Interviewer: The target is a DUF2218 domain-containing protein from Actinomycetes, possibly one domain of it, with this sequence: MADPITSTASVLTDRAARYGKQLCSHLGRKAIAVWDAEDGTGRIGFDDATHVELVAAPFSLDFTLTATEENVDLFEDVVGRHLVRFGAKDELEVTWQRSDGTAGTRQINDTNDAPAPGTTTEERA

The binder is a nanobody that starts as: QLQLVESGGGLVQAGGSMRLSCAASRNVINYLVGWHRQAPGKQRELVAKILQGLTEYADSVKGRFTISRDNTKNTVYLQMNSLKVEDTAVYYCAAASLSTPNDYWGQGTQVTVSS

Where on the target does it sit?

Designer: On a site that includes the target's helical residues L27 to K30, F75 and V78, strand residues I32 to V34 and G45 to D47, and loop residues A31 and D48. The site offers nonpolar surface at I32 and F46, positive charge at R29 and K30, and negative charge at D47 and D48. The nanobody meets it with all three of its variable loops, CDR1, CDR2 and CDR3. Numbering runs sequentially along each chain, without an antibody scheme. All structures and binding effects here are computed, and none is measured.

Interviewer: The first candidate is T100D, in the binder's CDR3, where the threonine's backbone hydrogen-bonds to target K30. Does it strengthen binding?

Designer: Yes, predicted binding is far stronger, and this becomes the running best. D100 makes the same backbone bond, so the contacts don't explain the gain. Its negative charge may complement the target's positive R29 and K30 from a distance.

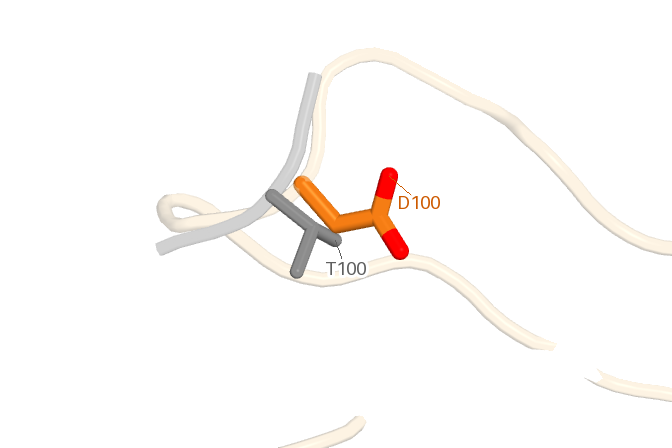
T100D, with the old side chain gray and the new one orange; target residues, blue in close-ups, are too distant to appear here. In every panel, a dashed line is a polar contact in that particular model; the description keeps to bonds found in a majority of the models.

Interviewer: With D100 carried forward, take L32S in the binder's CDR1. The leucine rests against target K30, A31 and I32. Tell me if the edit compromises binding.

Designer: Yes, binding is predicted to suffer. Serine only grazes K30, and although binder K49 gains a hydrogen bond to the backbone of target A31, that apparently cannot replace the lost nonpolar packing. Each candidate is compared with the running best, and an edit is carried forward only if it improves on it, so the leucine stays.

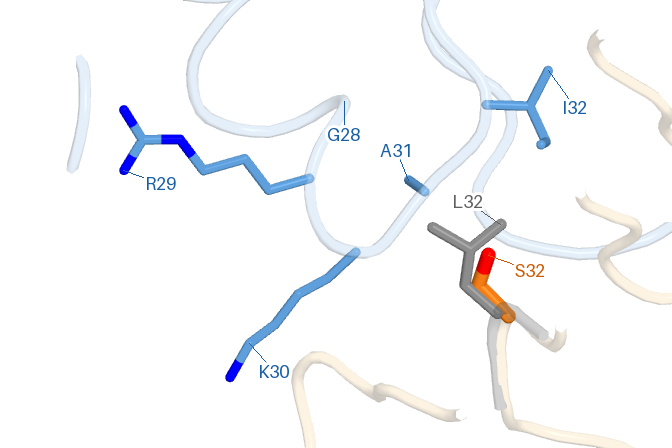
L32S, with target residues G28 to I32.

Interviewer: Binder L98, in CDR3, lies against target K30 and F46. What happens to affinity with L98G?

Designer: Predicted affinity falls sharply. Glycine has no side chain to reach F46 and hardly meets K30. The leucine probably serves as a hydrophobic anchor against the aromatic ring and the lysine's carbon chain.

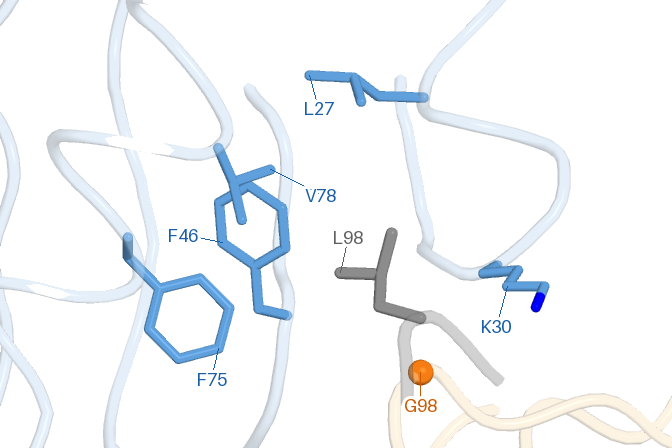
L98G, with target L27, K30, F46, F75 and V78.

Interviewer: Binder D103, also in CDR3, just brushes target K30. Does binding get worse or better with D103S?

Designer: Most likely neither, as the prediction is about the same. Serine makes no lasting contact with the target, which suggests that the aspartate's glancing touch contributes little. The running best keeps D103.

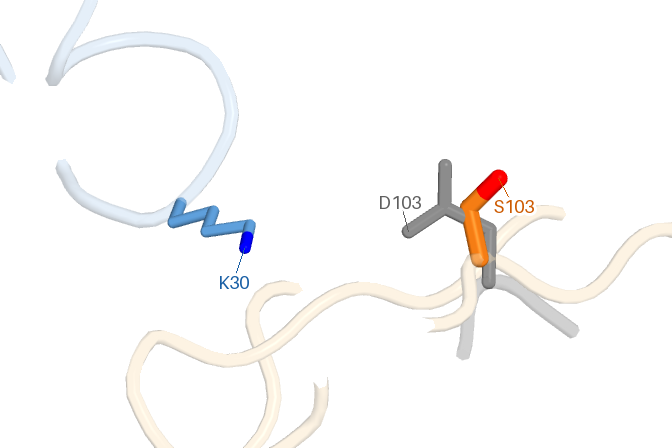
D103S, with target K30.

Interviewer: Binder A96, in the same loop, sits against target K30. Does A96R strengthen binding?

Designer: No, modelled binding gets weaker. Arginine only skims target R29 and K30. A long, positive side chain probably fits poorly beside two positive residues, where alanine's methyl group could sit close.

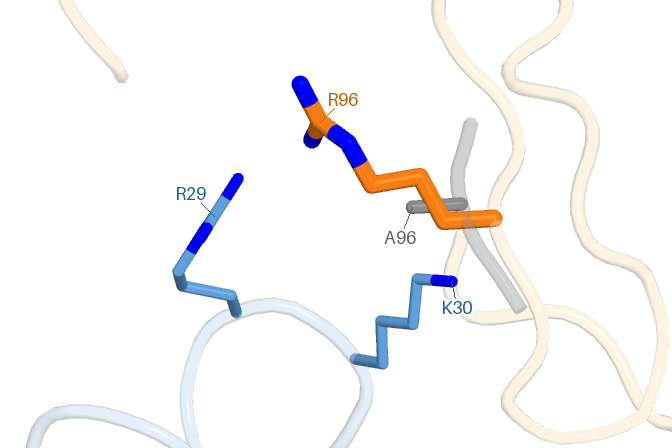
A96R, with target R29 and K30.

Interviewer: In CDR2, binder Q52 touches target D47 and D48 and hydrogen-bonds to the D48 backbone. Tell me if Q52Y compromises binding.

Designer: Yes, it does in the prediction. Tyrosine still leans on D47 but loses both the packing and the bond with D48. Its rigid ring presumably cannot place a polar group where glutamine puts its amide.

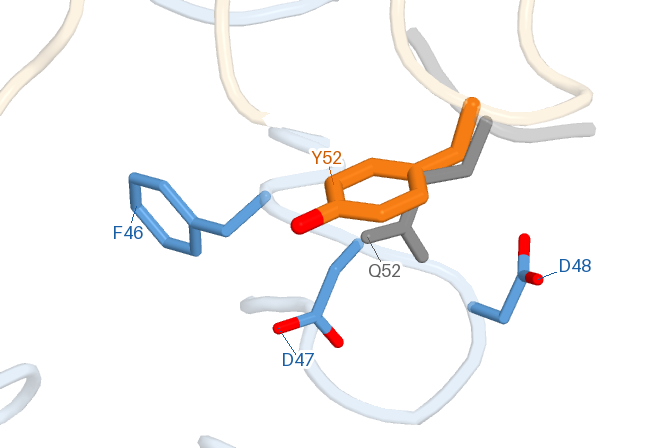
Q52Y, with target F46, D47 and D48.

Interviewer: Back at binder L98, which touches target K30 and F46, what happens to affinity with L98I?

Designer: Computed affinity falls. Isoleucine keeps both partners and even reaches target V78, so the contacts alone don't account for it. Branching nearer the backbone may strain the loop or make the fit less snug.

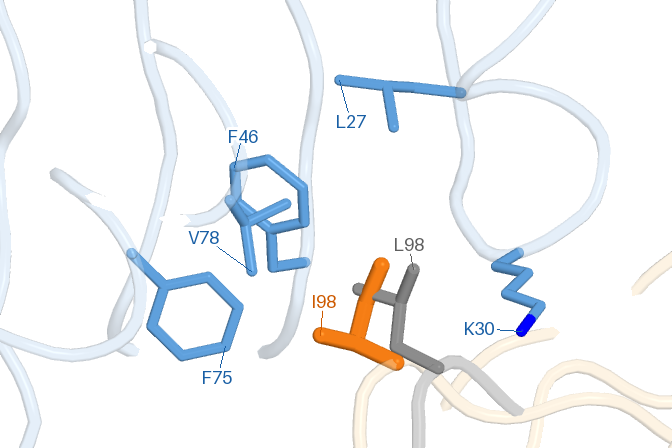
L98I, with target L27, K30, F46, F75 and V78.

Interviewer: L32V shortens the CDR1 leucine that meets target K30, A31 and I32. Can you tell me whether binding gets worse or better?

Designer: Worse, the prediction says. Valine holds on to K30 and A31 but falls short of target I32. Taken with the serine candidate, this suggests that the position needs leucine's reach, and that being nonpolar is not enough.

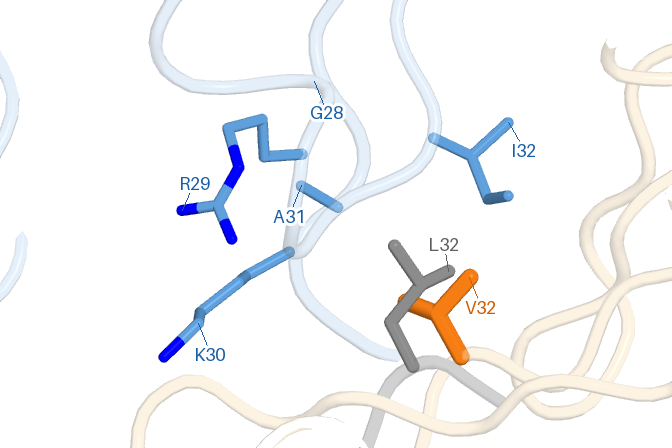
L32V, with target residues G28 to I32.

Interviewer: Binder G53, in CDR2, hydrogen-bonds through its backbone to target D48. Does G53Y strengthen binding?

Designer: No, binding is predicted to be much weaker. The candidate has no reliable placement on the target, so I can't describe its contacts. Glycine allows backbone angles that other residues disfavor, and this loop may depend on them.

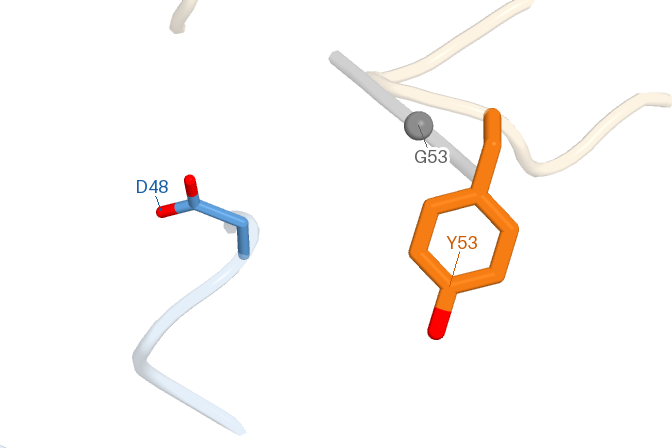
G53Y, with target D48.

Interviewer: D103W replaces the CDR3 aspartate that lightly touches target K30. Tell me if it compromises binding.

Designer: Yes, predicted binding is badly compromised, and no trustworthy pose emerges. Since serine is tolerated here, tryptophan's bulk is a likelier cause than the lost charge. Even a position with little contact can have limited room.

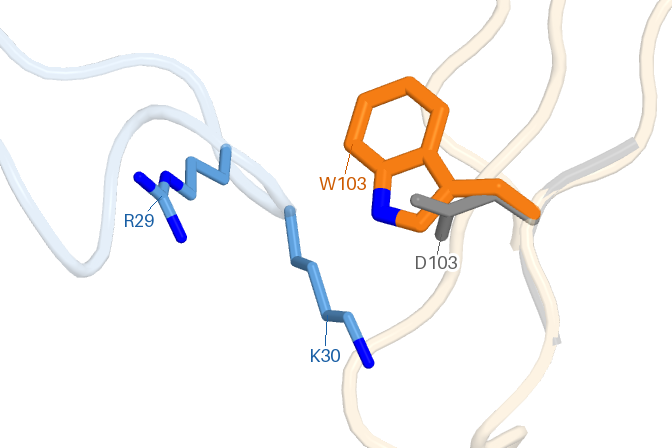
D103W laid onto the earlier design's pose, with target R29 and K30.

Interviewer: What happens to affinity when G53D replaces the binder glycine whose backbone bonds to target D48?

Designer: Modelled affinity drops steeply. Aspartate keeps no stable contact with the target, so that bond is gone. Repulsion from target D47 and D48 could contribute, though the tyrosine result suggests a problem beyond charge.

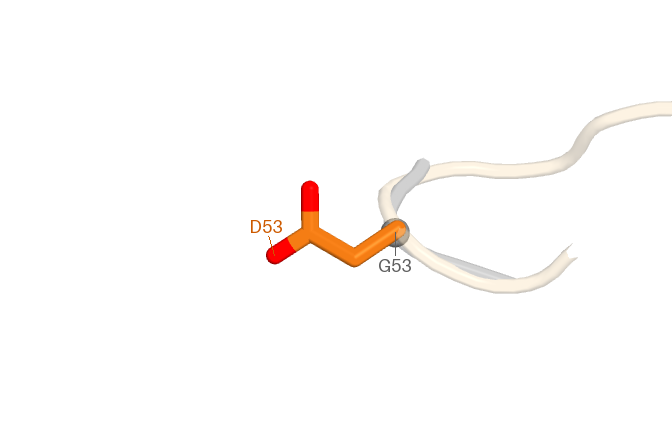
G53D, with the old binder laid onto the new pose and no target residue near enough to draw.

Interviewer: Binder S97, in CDR3, makes a hydrogen bond from its backbone to target K30. Is binding worse or better with S97W?

Designer: Much worse, by the prediction. The nanobody's position becomes too uncertain to read contacts from. A backbone bond might seem to leave the side chain free to vary, but it also holds the loop close to the target. Tryptophan's double ring probably needs more room than that allows.

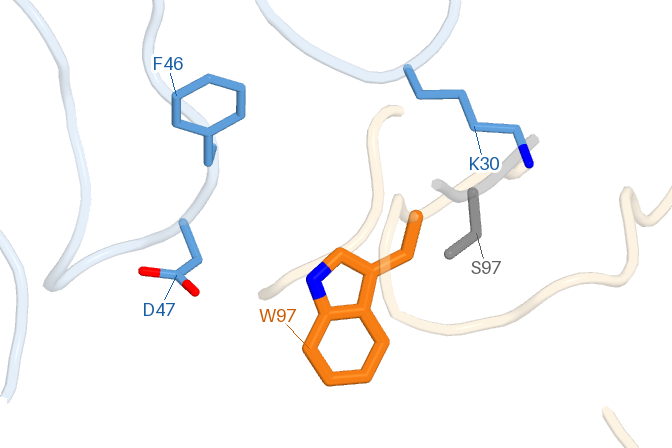
S97W, with target K30, F46 and D47.

Interviewer: L98D puts a charge where the binder's leucine meets target K30 and F46. Does it strengthen binding?

Designer: No, computed binding gets far weaker. Aspartate stays against K30 but loses F46, and binder D100 loses its backbone bond to K30. A charge opposite to the lysine's seems a poor substitute for covering the aromatic ring, perhaps because aspartate must shed water to enter such a nonpolar spot.

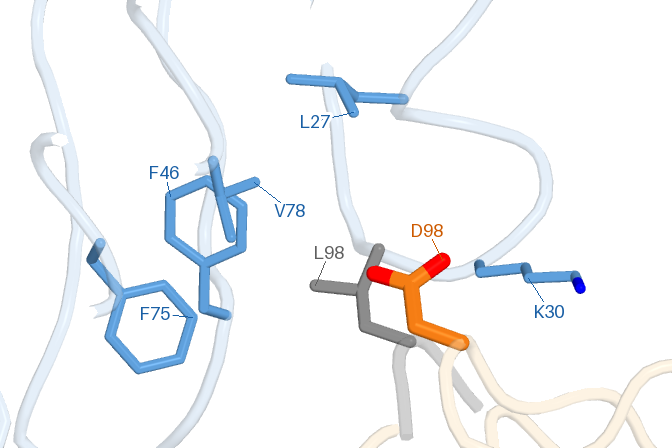
L98D, with target L27, K30, F46, F75 and V78.

Interviewer: G53N gives a neutral, polar side chain to the CDR2 position whose backbone bonds to target D48. Tell me if that compromises binding.

Designer: Yes, the expected loss is large. Asparagine finds no lasting partner on the target, and binder E56 also comes away from target I32. Aromatic, acidic and neutral replacements all fare badly here, so the likeliest reading is that the loop needs glycine's flexibility or its lack of a side chain.

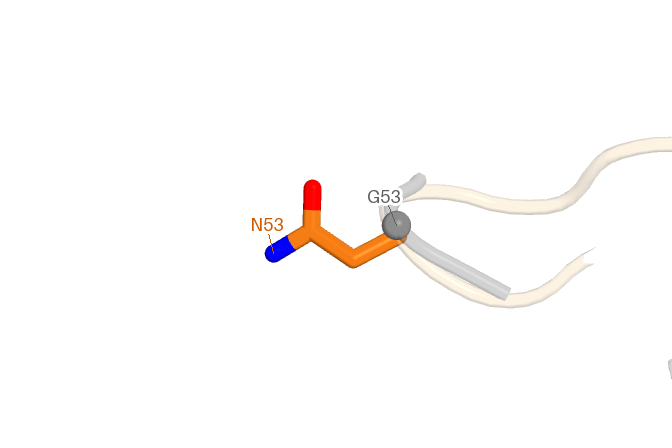
G53N, with the old binder laid onto the new pose and no target residue close enough to show.

Interviewer: Binder Q52 lies against target D47 and D48 and bonds to the latter's backbone. What happens to affinity when Q52R is introduced?

Designer: Predicted affinity falls a long way. Arginine touches D47 but, like tyrosine, gives up both interactions with D48. A positive charge beside two aspartates looks attractive on paper, yet the position of glutamine's hydrogen bond appears to matter more.

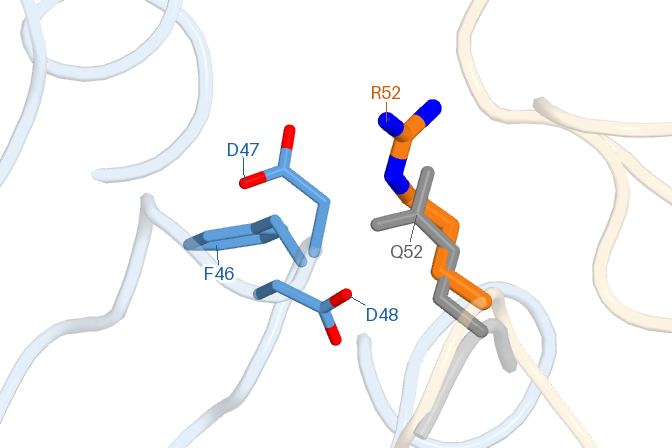
Q52R, with target F46, D47 and D48.

Interviewer: Binder K49, in CDR2, hydrogen-bonds to the backbone of target G28 and rests on target I32. Does binding get worse or better with K49W?

Designer: Far worse in the model, with no dependable arrangement of the complex. Lysine can do two jobs, laying its carbon chain on a nonpolar neighbor while its amino tip reaches a backbone oxygen. A broad, rigid tryptophan probably cannot do both in the same space.

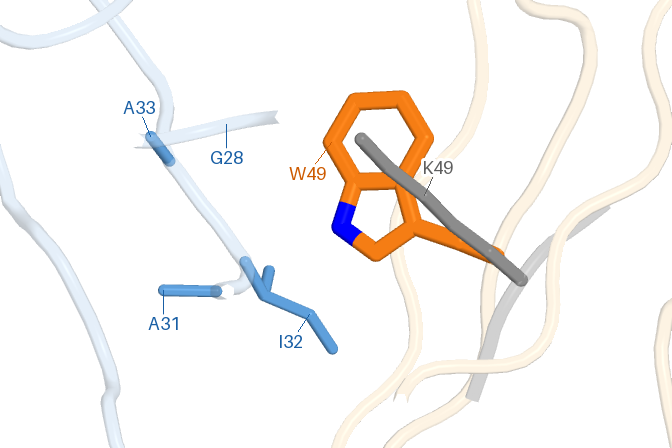
K49W, with target G28, A31, I32 and A33.

Interviewer: Q52K puts lysine in place of the binder glutamine that contacts target D47 and D48. Does it strengthen binding?

Designer: No, predicted binding is much weaker. Lysine keeps only the contact with D47. Tyrosine, arginine and lysine all lose the packing and backbone bond with D48, which points to those interactions as glutamine's main contribution. The contacts don't explain why the positive residues do worse than tyrosine.

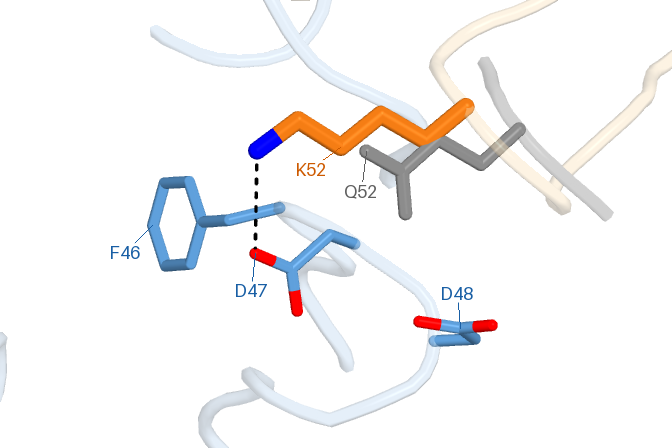
Q52K, with target F46, D47 and D48.

Interviewer: In the running best, binder L51 in CDR2 nestles against target A31 and F46. Tell me if L51F compromises binding.

Designer: Yes, modelled binding is severely compromised, and the candidate cannot be placed on the target with any assurance. Phenylalanine is hydrophobic too, so size and shape are the likely trouble. Its flat ring may not fit a space that suits leucine's branched tip.

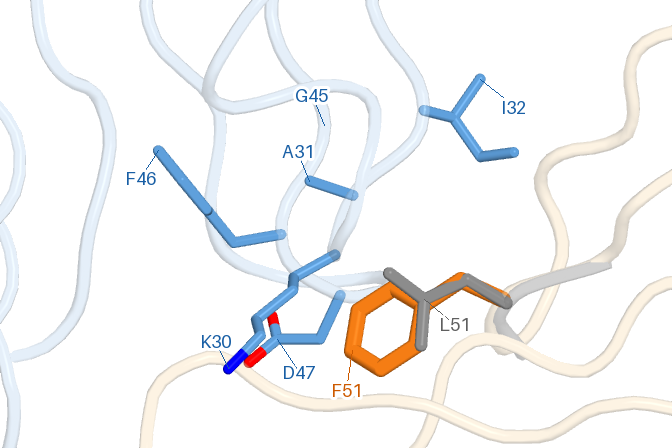
L51F laid onto the earlier design's pose, with target K30 to I32 and G45 to D47.

Interviewer: Binder E56, also in CDR2, leans on target I32. What happens to affinity with E56Y?

Designer: Predicted affinity rises, and this candidate becomes the running best. Tyrosine keeps the contact with I32 and extends it to target V34. Residues two apart on a strand point the same way, so these two offer a small nonpolar patch. An aromatic ring probably covers it better than a charged glutamate does.

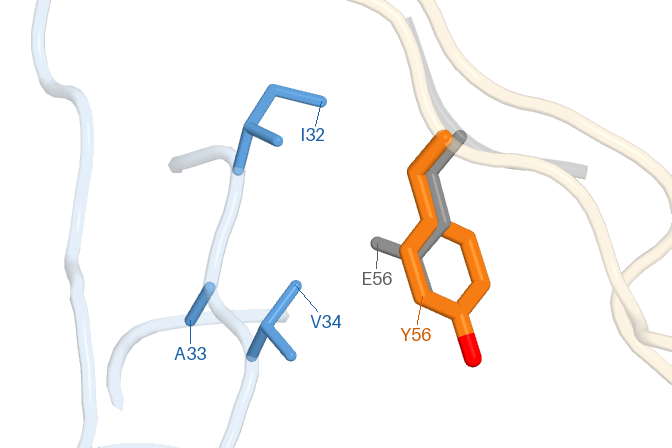
E56Y, with target I32, A33 and V34.

Interviewer: Which design is the best overall?

Designer: The one carrying T100D and E56Y, with this sequence: QLQLVESGGGLVQAGGSMRLSCAASRNVINYLVGWHRQAPGKQRELVAKILQGLTYYADSVKGRFTISRDNTKNTVYLQMNSLKVEDTAVYYCAAASLSDPNDYWGQGTQVTVSS

It is predicted to bind far better than the starting design, though confidence in its modelled interface is only moderate.

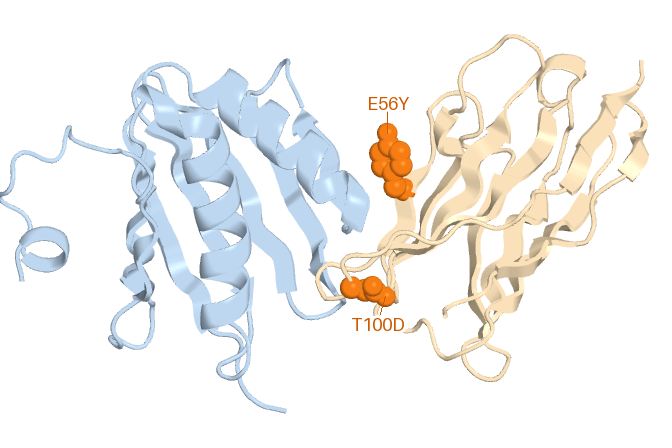
The whole final complex, with the target pale blue, the binder pale orange, and the side chains changed by T100D and E56Y as orange spheres.

Interviewer: So what does this target want from a binder?

Designer: The predictions favor closely fitted nonpolar side chains over the target's K30, A31, I32 and F46. That means leucine at binder positions 32, 51 and 98, where even other hydrophobic residues lose ground, and tyrosine at 56 to extend the cover to target V34. Binder L54 also lies on the target's strands, but no candidate tests it.

Around that core, they favor keeping the hydrogen bonds: binder K49 to the backbone of target G28, binder Q52 and G53 to target D48, and the backbones of binder S97 and D100 to target K30. Aspartate is strongly preferred to threonine at 100, possibly for its charge.

They argue against replacing the binder's G53, shortening L32, or putting large rings at 49, 51, 52, 97 or 103. They also disfavor arginine at 96, beside the target's positive residues. Nor do they reward matching charges at the cost of an existing contact, whether with arginine or lysine at 52 or with aspartate at 98.